Scientist: The surface our nanobody covers combines an edge strand near the target's C-terminus with a neighbouring loop and short helix. The target is an HMA domain-containing protein from an unclassified Maribacter.

Target sequence: MSNSILRQDVVEKNTSIEHNQRTSTAIVGIDGMACQEGCADKIGLNLQNTPGVIAAEVSYEKKEALVKFNPEVVSIAELESVITSTKVKTYVYSINSITIKE

Starting nanobody, numbered sequentially along the chain: EVQLVESGGGLVQPGGSLRLSCAASGRTSDISEEAWFRQAPGQEREFVAGIILRSGIPLYADSVRGRFTNSRDNSKNTLYLQMNSLRAEDTAVYYCAALPDSKYTIFNHRAPEAYWGQGTLVTVSS

Modelled complex:
Amino acid sequence: MSNSILRQDVVEKNTSIEHNQRTSTAIVGIDGMACQEGCADKIGLNLQNTPGVIAAEVSYEKKEALVKFNPEVVSIAELESVITSTKVKTYVYSINSITIKE
Amino acid sequence: EVQLVESGGGLVQPGGSLRLSCAASGRTSDISEEAWFRQAPGQEREFVAGIILRSGIPLYADSVRGRFTNSRDNSKNTLYLQMNSLRAEDTAVYYCAALPDSKYTIFNHRAPEAYWGQGTLVTVSS
Repeated sequence: MSNSILRQDVVEKNTSIEHNQRTSTAIVGIDGMACQEGCADKIGLNLQNTPGVIAAEVSYEKKEALVKFNPEVVSIAELESVITSTKVKTYVYSINSITIKE
Repeated sequence: EVQLVESGGGLVQPGGSLRLSCAASGRTSDISEEAWFRQAPGQEREFVAGIILRSGIPLYADSVRGRFTNSRDNSKNTLYLQMNSLRAEDTAVYYCAALPDSKYTIFNHRAPEAYWGQGTLVTVSS
């Protein structure tokens, strides 16, 4: 139907695709954690087991996760889903903001 | 197919505030994220703030964290950027971008696959 979608696949793929591994760092503010061992550590484990995540640290004290990841493999939306779908009892985790470093 | 119209730019003193708007129209159903980028003369376009449309979660560059607030009125398909505590280095043309569901999203600041607005100028000067 429409040709106005900006998908010139050949041109953009030829100019933007490289073999370099890219890494990005996000600081994710998390509400709803009740302690380090039960909540923060479980979220951290789930993040660490997510393909594309290079490193993840979750701090109950700081109410945040520090996540280093390859954005070619995992998206911010996928990282959000891992955090918000982590199941510990009846706790509900939500994200209040994300800061992109670098 | 997607059209973006920015507004709200202007001249403001350091420490002042300004609110930018970006109205989206057209076929927006494939859009997963919206963002603000900015470009000062002679510099590369840089990410400022974004929002994940499905969840409403705002994203920020470290340089604007705590000063800028990104929000969206879904009934008007309009993205807002509240800019507080403005500094001279915030002077730039601000562009709204609508990003399809792609792993190259806001992390590929140089060449995202995106729809772009025309830009709105923000000048912070005494």

Colleague: The structures and binding effects are all computed, so they are plausible estimates rather than measurements. The binder's CDR2 and adjoining framework pair with the target strand at Ile98 and Ile100, while CDR3 reaches the loop.

Scientist: What does R27K do? Arg27, in CDR1, has no steady target contact.

Colleague: Predicted binding is unchanged. Lysine keeps the charge and also finds no partner.

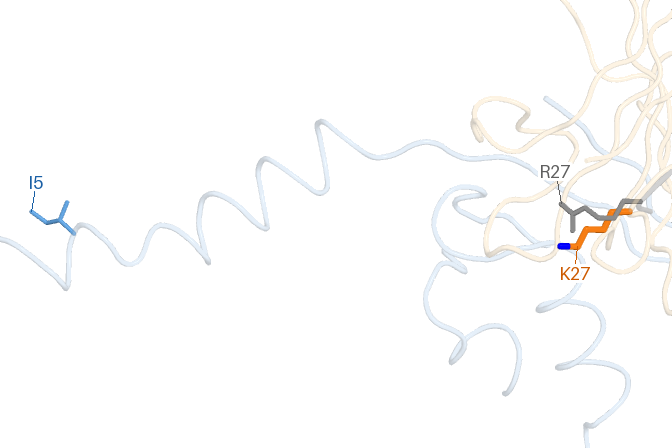
R27K near target Ile5, with the old side chain gray, the new one orange and target residues blue. Each close-up shows one of several predicted models, with close polar atoms joined by dashes; the text follows the consensus of the predictions, so the two can differ.

Scientist: And I57Y? In CDR2, Ile57 rests against target Glu80, Ile95 and Ile98.

Colleague: Predicted affinity is far lower, and no reliable pose emerges. The aromatic ring is probably too bulky for this spot.

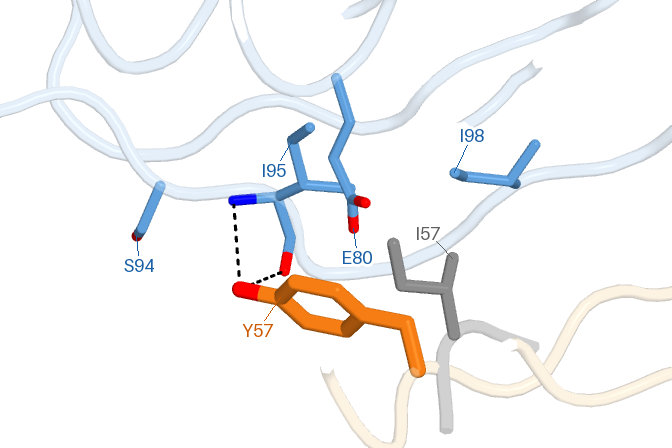
I57Y beside target Glu80, Ile95 and Ile98.

Scientist: What about P112V+E113K? Neither CDR3 residue consistently touches the target.

Colleague: Predicted affinity stays about level. The pose shifts, but neither replacement engages the target, so the charge reversal apparently matters little.

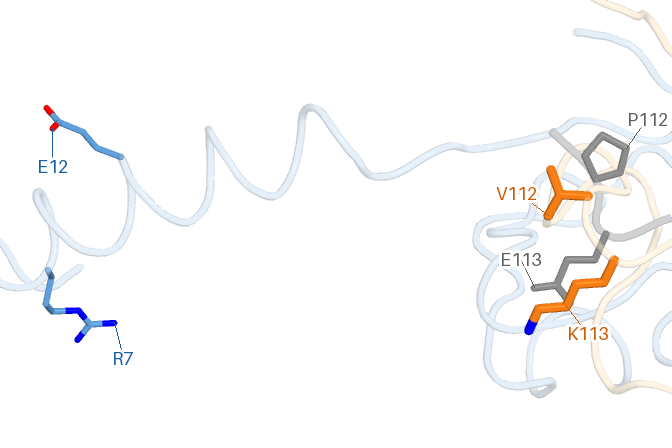
P112V+E113K with target Arg7 and Glu12.

Scientist: Take R27Y+R54I+P58R+Y115I. Pro58 lies against target Ser97 and makes a backbone hydrogen bond with Ile98. Arg54 grazes target Ala77; the others lack steady contacts.

Colleague: This mutant is predicted to weaken binding, and its placement is uncertain. Losing proline could loosen the strand pairing, though that mutation isn't isolated.

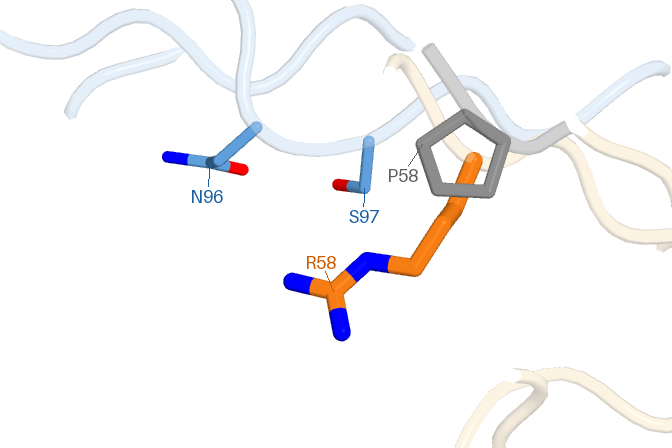
P58R beside target Asn96 and Ser97.

Scientist: How does S55F+I57P+K103R+F107L fare? Ser55 hydrogen-bonds to target Glu80, Lys103 to the target's Val73 backbone, and Ile57 packs as before. CDR3's Phe107 nestles among target Ser24, Phe69, Pro71, Ile76 and Ile100.

Colleague: Predicted binding is much weaker, with no convincing pose. Phe55 cannot make serine's hydrogen bond and Pro57 may distort the backbone, but the effects are inseparable.

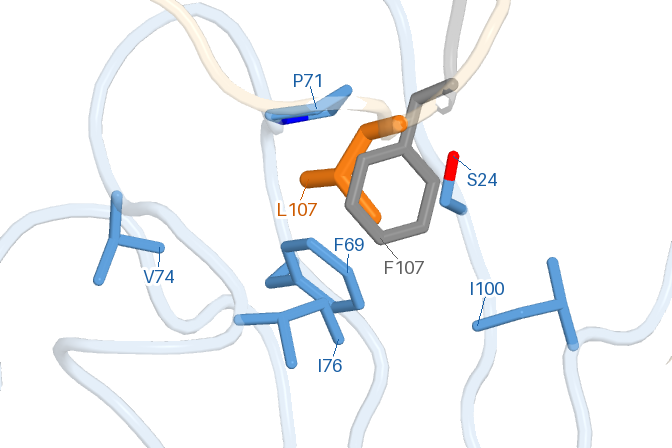
F107L, overlaid on the parent pose, among target Phe69, Ile76 and Ile100.

Scientist: Consider I52E+R54Y+F107K+Y115L. In CDR2, Ile52 brushes target Ile76 and Glu80, and Arg54 skims Ala77. Phe107 occupies its largely hydrophobic patch, while Tyr115 stays clear.

Colleague: Predicted affinity drops sharply, and the binder has no dependable position. Plausibly, Glu52 repels target Glu80 and Lys107 is costly to bury.

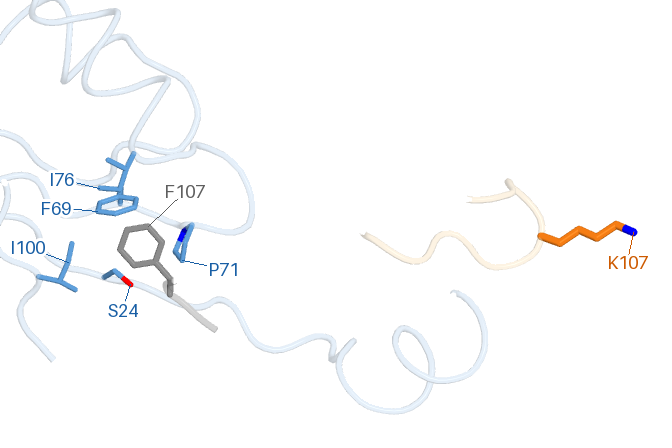
F107K, overlaid on the parent pose, near target Phe69, Ile76 and Ile100.

Scientist: And P58L+F107G, changing the proline on the target strand and the ring in that patch?

Colleague: Predicted binding is greatly reduced, without a trustworthy pose. Leucine removes a backbone restraint and glycine removes the side chain; either could contribute.

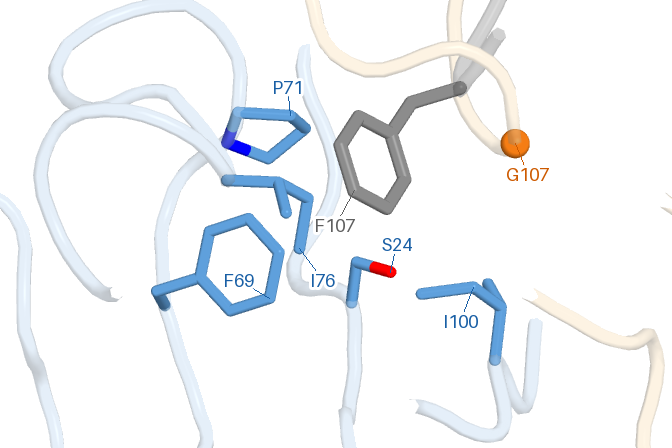
F107G facing target Phe69, Pro71, Ile76 and Ile100.

Scientist: What about I52L+I57V? Ile52 only brushes target Ile76 and Glu80, while Ile57 meets Glu80, Ile95 and Ile98.

Colleague: Predicted binding is much stronger, and this becomes the parent sequence. Leu52 packs against target Ile76 and Glu80, and Val57 against Ile95, Ser97 and Ile98. Reshaping these hydrophobic side chains probably gives a closer fit, though neither earns the credit alone.

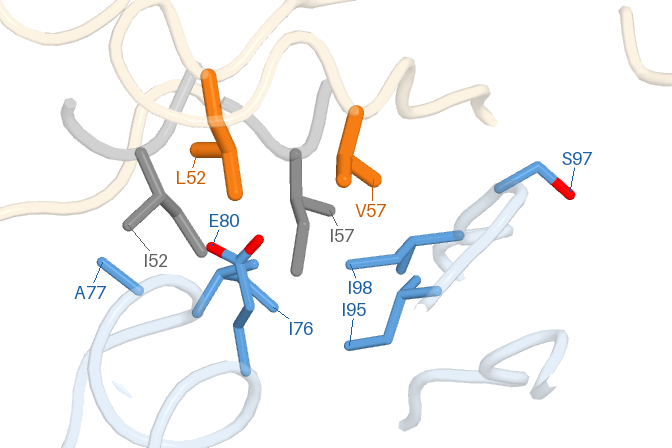
I52L+I57V against target Ile76, Glu80, Ile95, Ser97 and Ile98.

Scientist: From that parent, what does R54V+S102H+Y104R+F107T do? Only Phe107, in its patch, has steady target contacts here.

Colleague: Predicted binding is essentially unchanged, so the parent stays. Thr107 retains only target Ile100. His102 grazes target Ser75, Arg104 grazes Glu72 and Ser75, and Val54 remains free. The contacts don't explain this tolerance, but the ring is evidently dispensable in this combination.

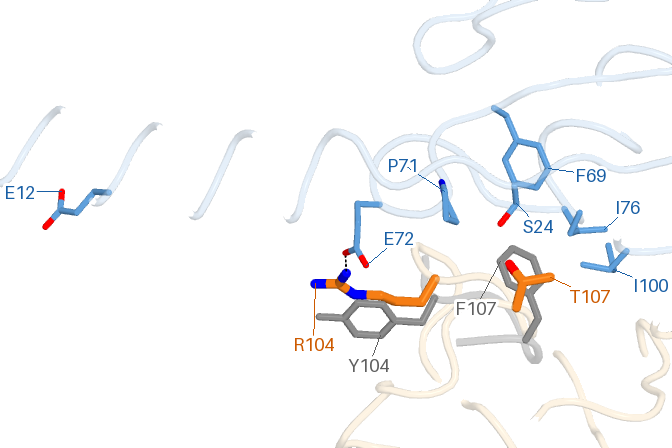
F107T and Y104R with target Phe69, Glu72, Ile76 and Ile100.

Scientist: Then R54S+K103R+Y104G+N108Q? Lys103 lightly touches target Glu72, Val73 and Ser75, and Asn108 brushes Arg22 and Glu72. Arg54 and Tyr104 hold nothing steadily.

Colleague: Predicted affinity is higher, making this the parent sequence. Arg103 lies on target Ser75 and forms a salt bridge with Glu78. Gln108 meets target Pro71, Gly104 skims Ile76, and Ser54 stays clear. The charge pairing may help, but contacts change elsewhere too, including a salt bridge from binder Arg65 to target Glu64.

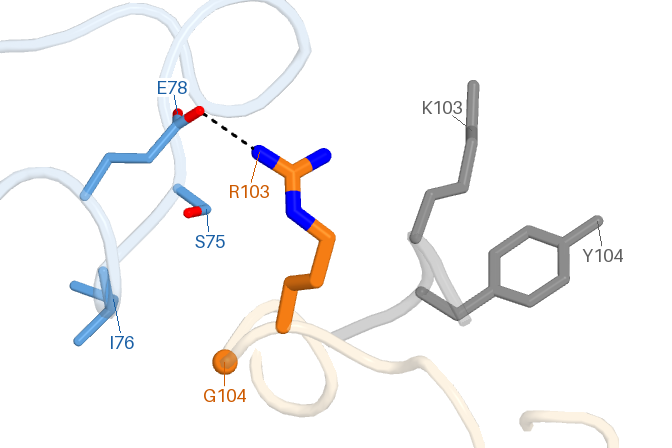
K103R and Y104G near target Ser75, Ile76 and Glu78, with the old binder overlaid on the new pose.

Scientist: What happens with L59D+F107Y? CDR2's Leu59 leans on target Ile76, and Phe107 on Ser24, Phe69, Ile76 and Ile100.

Colleague: The pair is predicted to weaken binding severely, leaving the pose unresolved. Both put polar groups against hydrophobic surface, which probably costs them their hydration.

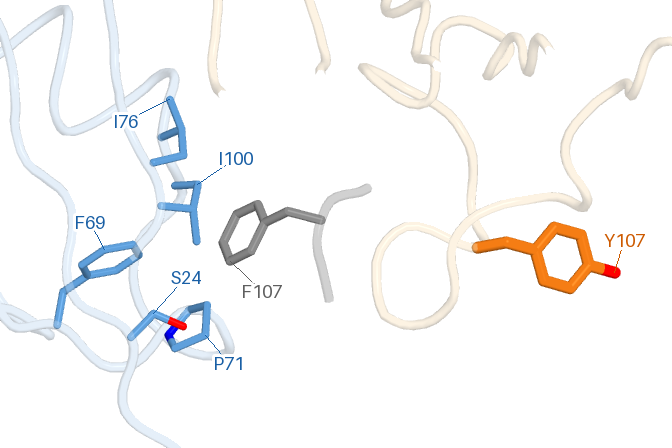
F107Y, overlaid on the parent pose, near target Phe69, Ile76 and Ile100.

Scientist: And L52Y+R103G+G104Y+F107N? Leu52 now just skims target Ile76, Ala77 and Glu80. Arg103 pairs with target Glu78, Gly104 brushes Ile76, and Phe107 fills its patch.

Colleague: Predicted binding is far weaker, with no credible pose. Glycine cannot keep the salt bridge, the tyrosines may crowd the helix, and asparagine offers little hydrophobic surface.

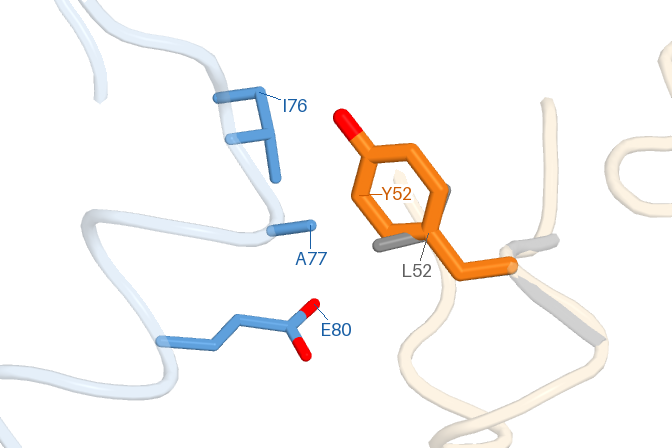
L52Y, overlaid on the parent pose, beside target Ile76, Ala77 and Glu80.

Scientist: How about A114L, at a CDR3 position without steady contact?

Colleague: There is no real change in predicted affinity. Leucine doesn't engage the target either, so its extra bulk seems unused.

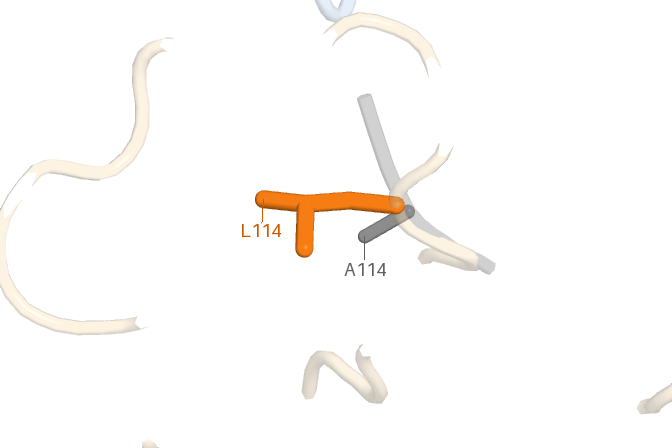
A114L, with the old binder overlaid on the new pose and no target residue close enough to draw.

Scientist: What does L59F do? Leu59 rests on target Ile76.

Colleague: Predicted affinity is much lower. Phe59 reaches target Ile76 and Ile98, but binder Val57 loses Glu80 and Ser97, and Pro58 also loses Ser97. The larger ring probably pries its neighbours off the strand.

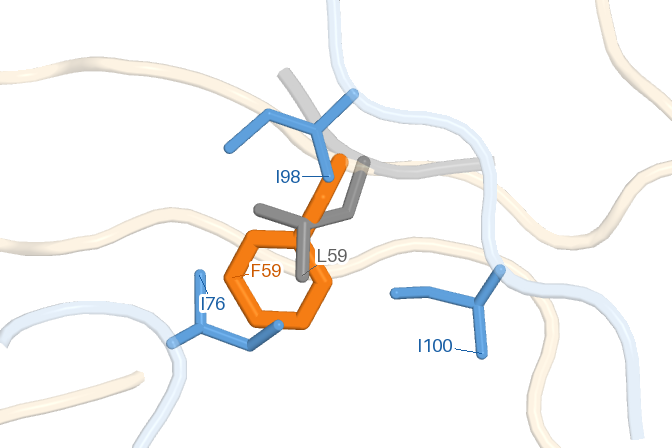
L59F against target Ile76, Ile98 and Ile100.

Scientist: And T105N? In CDR3, Thr105 only grazes target Pro71.

Colleague: It is predicted to strengthen binding and joins the parent sequence. Asn105 hydrogen-bonds to the target backbone at Pro71, Val74 and Ile76 and packs against Ser75. Its amide both donates and accepts hydrogen bonds, which likely suits this loop. The gain comes despite binder Arg65 losing its salt bridge and Arg110 approaching the like-charged target Arg22.

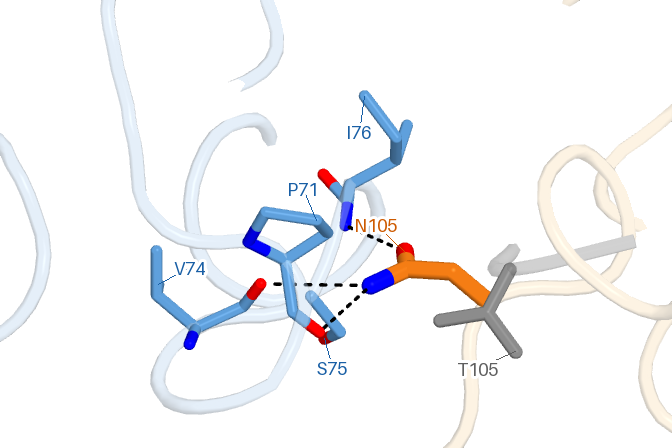
T105N beside target Pro71, Val74, Ser75 and Ile76.

Scientist: Consider S55R+L59N+R103A+F107Y. Ser55 hydrogen-bonds to target Glu80, Leu59 contacts Ile76 and Ile100, Arg103 pairs with Glu78, and Phe107 sits in its patch.

Colleague: Predicted binding is strongly reduced. Arg55 gains a salt bridge with target Glu80, and Ala103 a backbone hydrogen bond with Ala77. But Asn59 touches only target Ile98, and Tyr107 keeps just Ile76 and Ile100. The salt bridges to target Glu78 and Lys101 disappear too. These losses probably outweigh the gains.

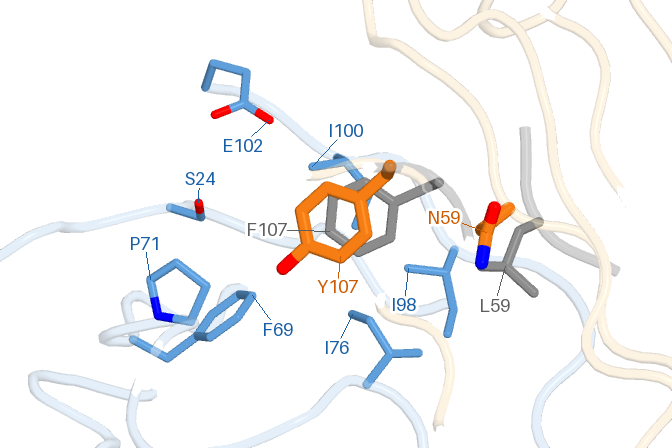
F107Y and L59N with target Phe69, Ile76, Ile98 and Ile100.

Scientist: What about P112V alone? Pro112 still has no steady partner.

Colleague: Predicted binding is about the same. Valine also stays off the target, suggesting a permissive position.

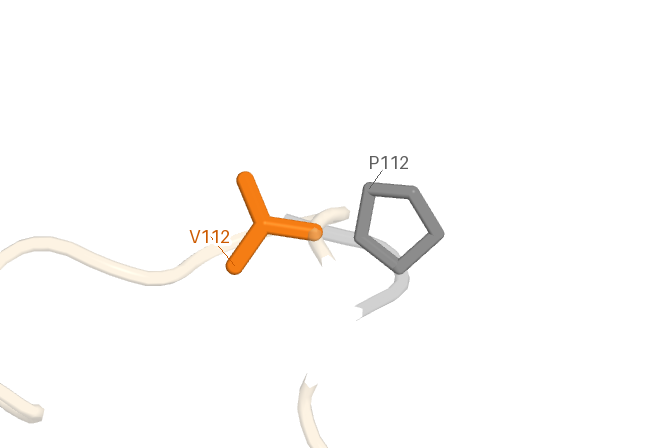
P112V, with no target residue close enough to draw.

Scientist: And L52I+N105I? Leu52 packs against target Ile76, and Asn105 hydrogen-bonds to the loop backbone.

Colleague: Predicted affinity is lower. Ile52 contacts target Ile76 and Glu80, but Ile105 has no steady contact. Losing the amide's hydrogen bonds is the likelier cause, though the mutations come together.

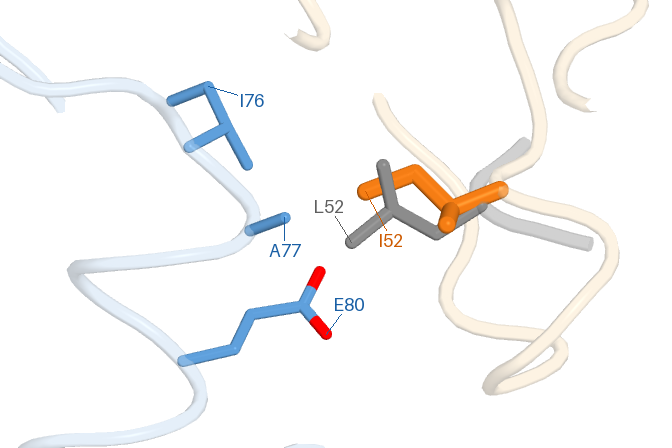
L52I beside target Ile76, Ala77 and Glu80.

Scientist: Which design is best overall?

Colleague: The one carrying I52L+R54S+I57V+K103R+Y104G+T105N+N108Q. Its predicted binding is far stronger than the starting nanobody's, and its modelled interface is confident.

Final sequence: EVQLVESGGGLVQPGGSLRLSCAASGRTSDISEEAWFRQAPGQEREFVAGILLSSGVPLYADSVRGRFTNSRDNSKNTLYLQMNSLRAEDTAVYYCAALPDSRGNIFQHRAPEAYWGQGTLVTVSS

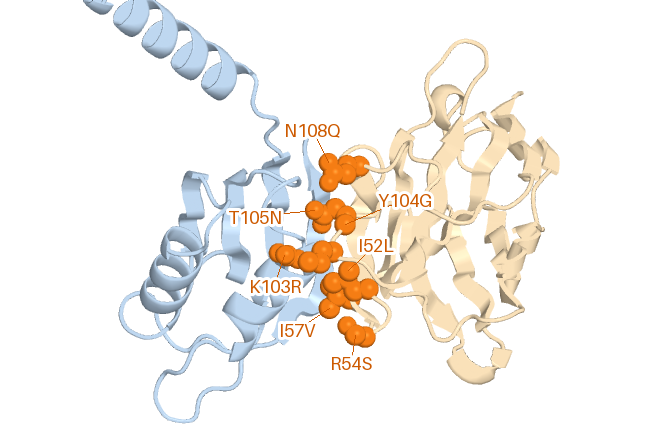
The final complex, with the target pale blue, the binder pale orange and side chains that differ from the start as orange spheres.

Scientist: So what does this target want from a binder?

Colleague: The predictions favor keeping the backbone pairing of binder Pro58, Tyr60 and Asp62 with target Ile98 and Ile100. Around target Ile76 and Ile98, they favor aliphatic side chains: Leu52, Val57 and Leu59. Binder Phe107 covers the hydrophobic patch, although threonine is tolerated in one combination.

At the rim they favor matched polar groups: binder Asn105 for the loop backbone, Ser55 for target Glu80, Arg103 for Glu78 and Asp62 for Lys101. Binder positions 27 and 112 to 114 offer little with the substitutions tried.

The clearest things to avoid are tyrosine at binder position 57 and phenylalanine at 59. Polar residues at 59, charge at 52 or 107, and replacing Pro58 or Asn105 also look unfavorable, though that evidence comes only from combined mutations.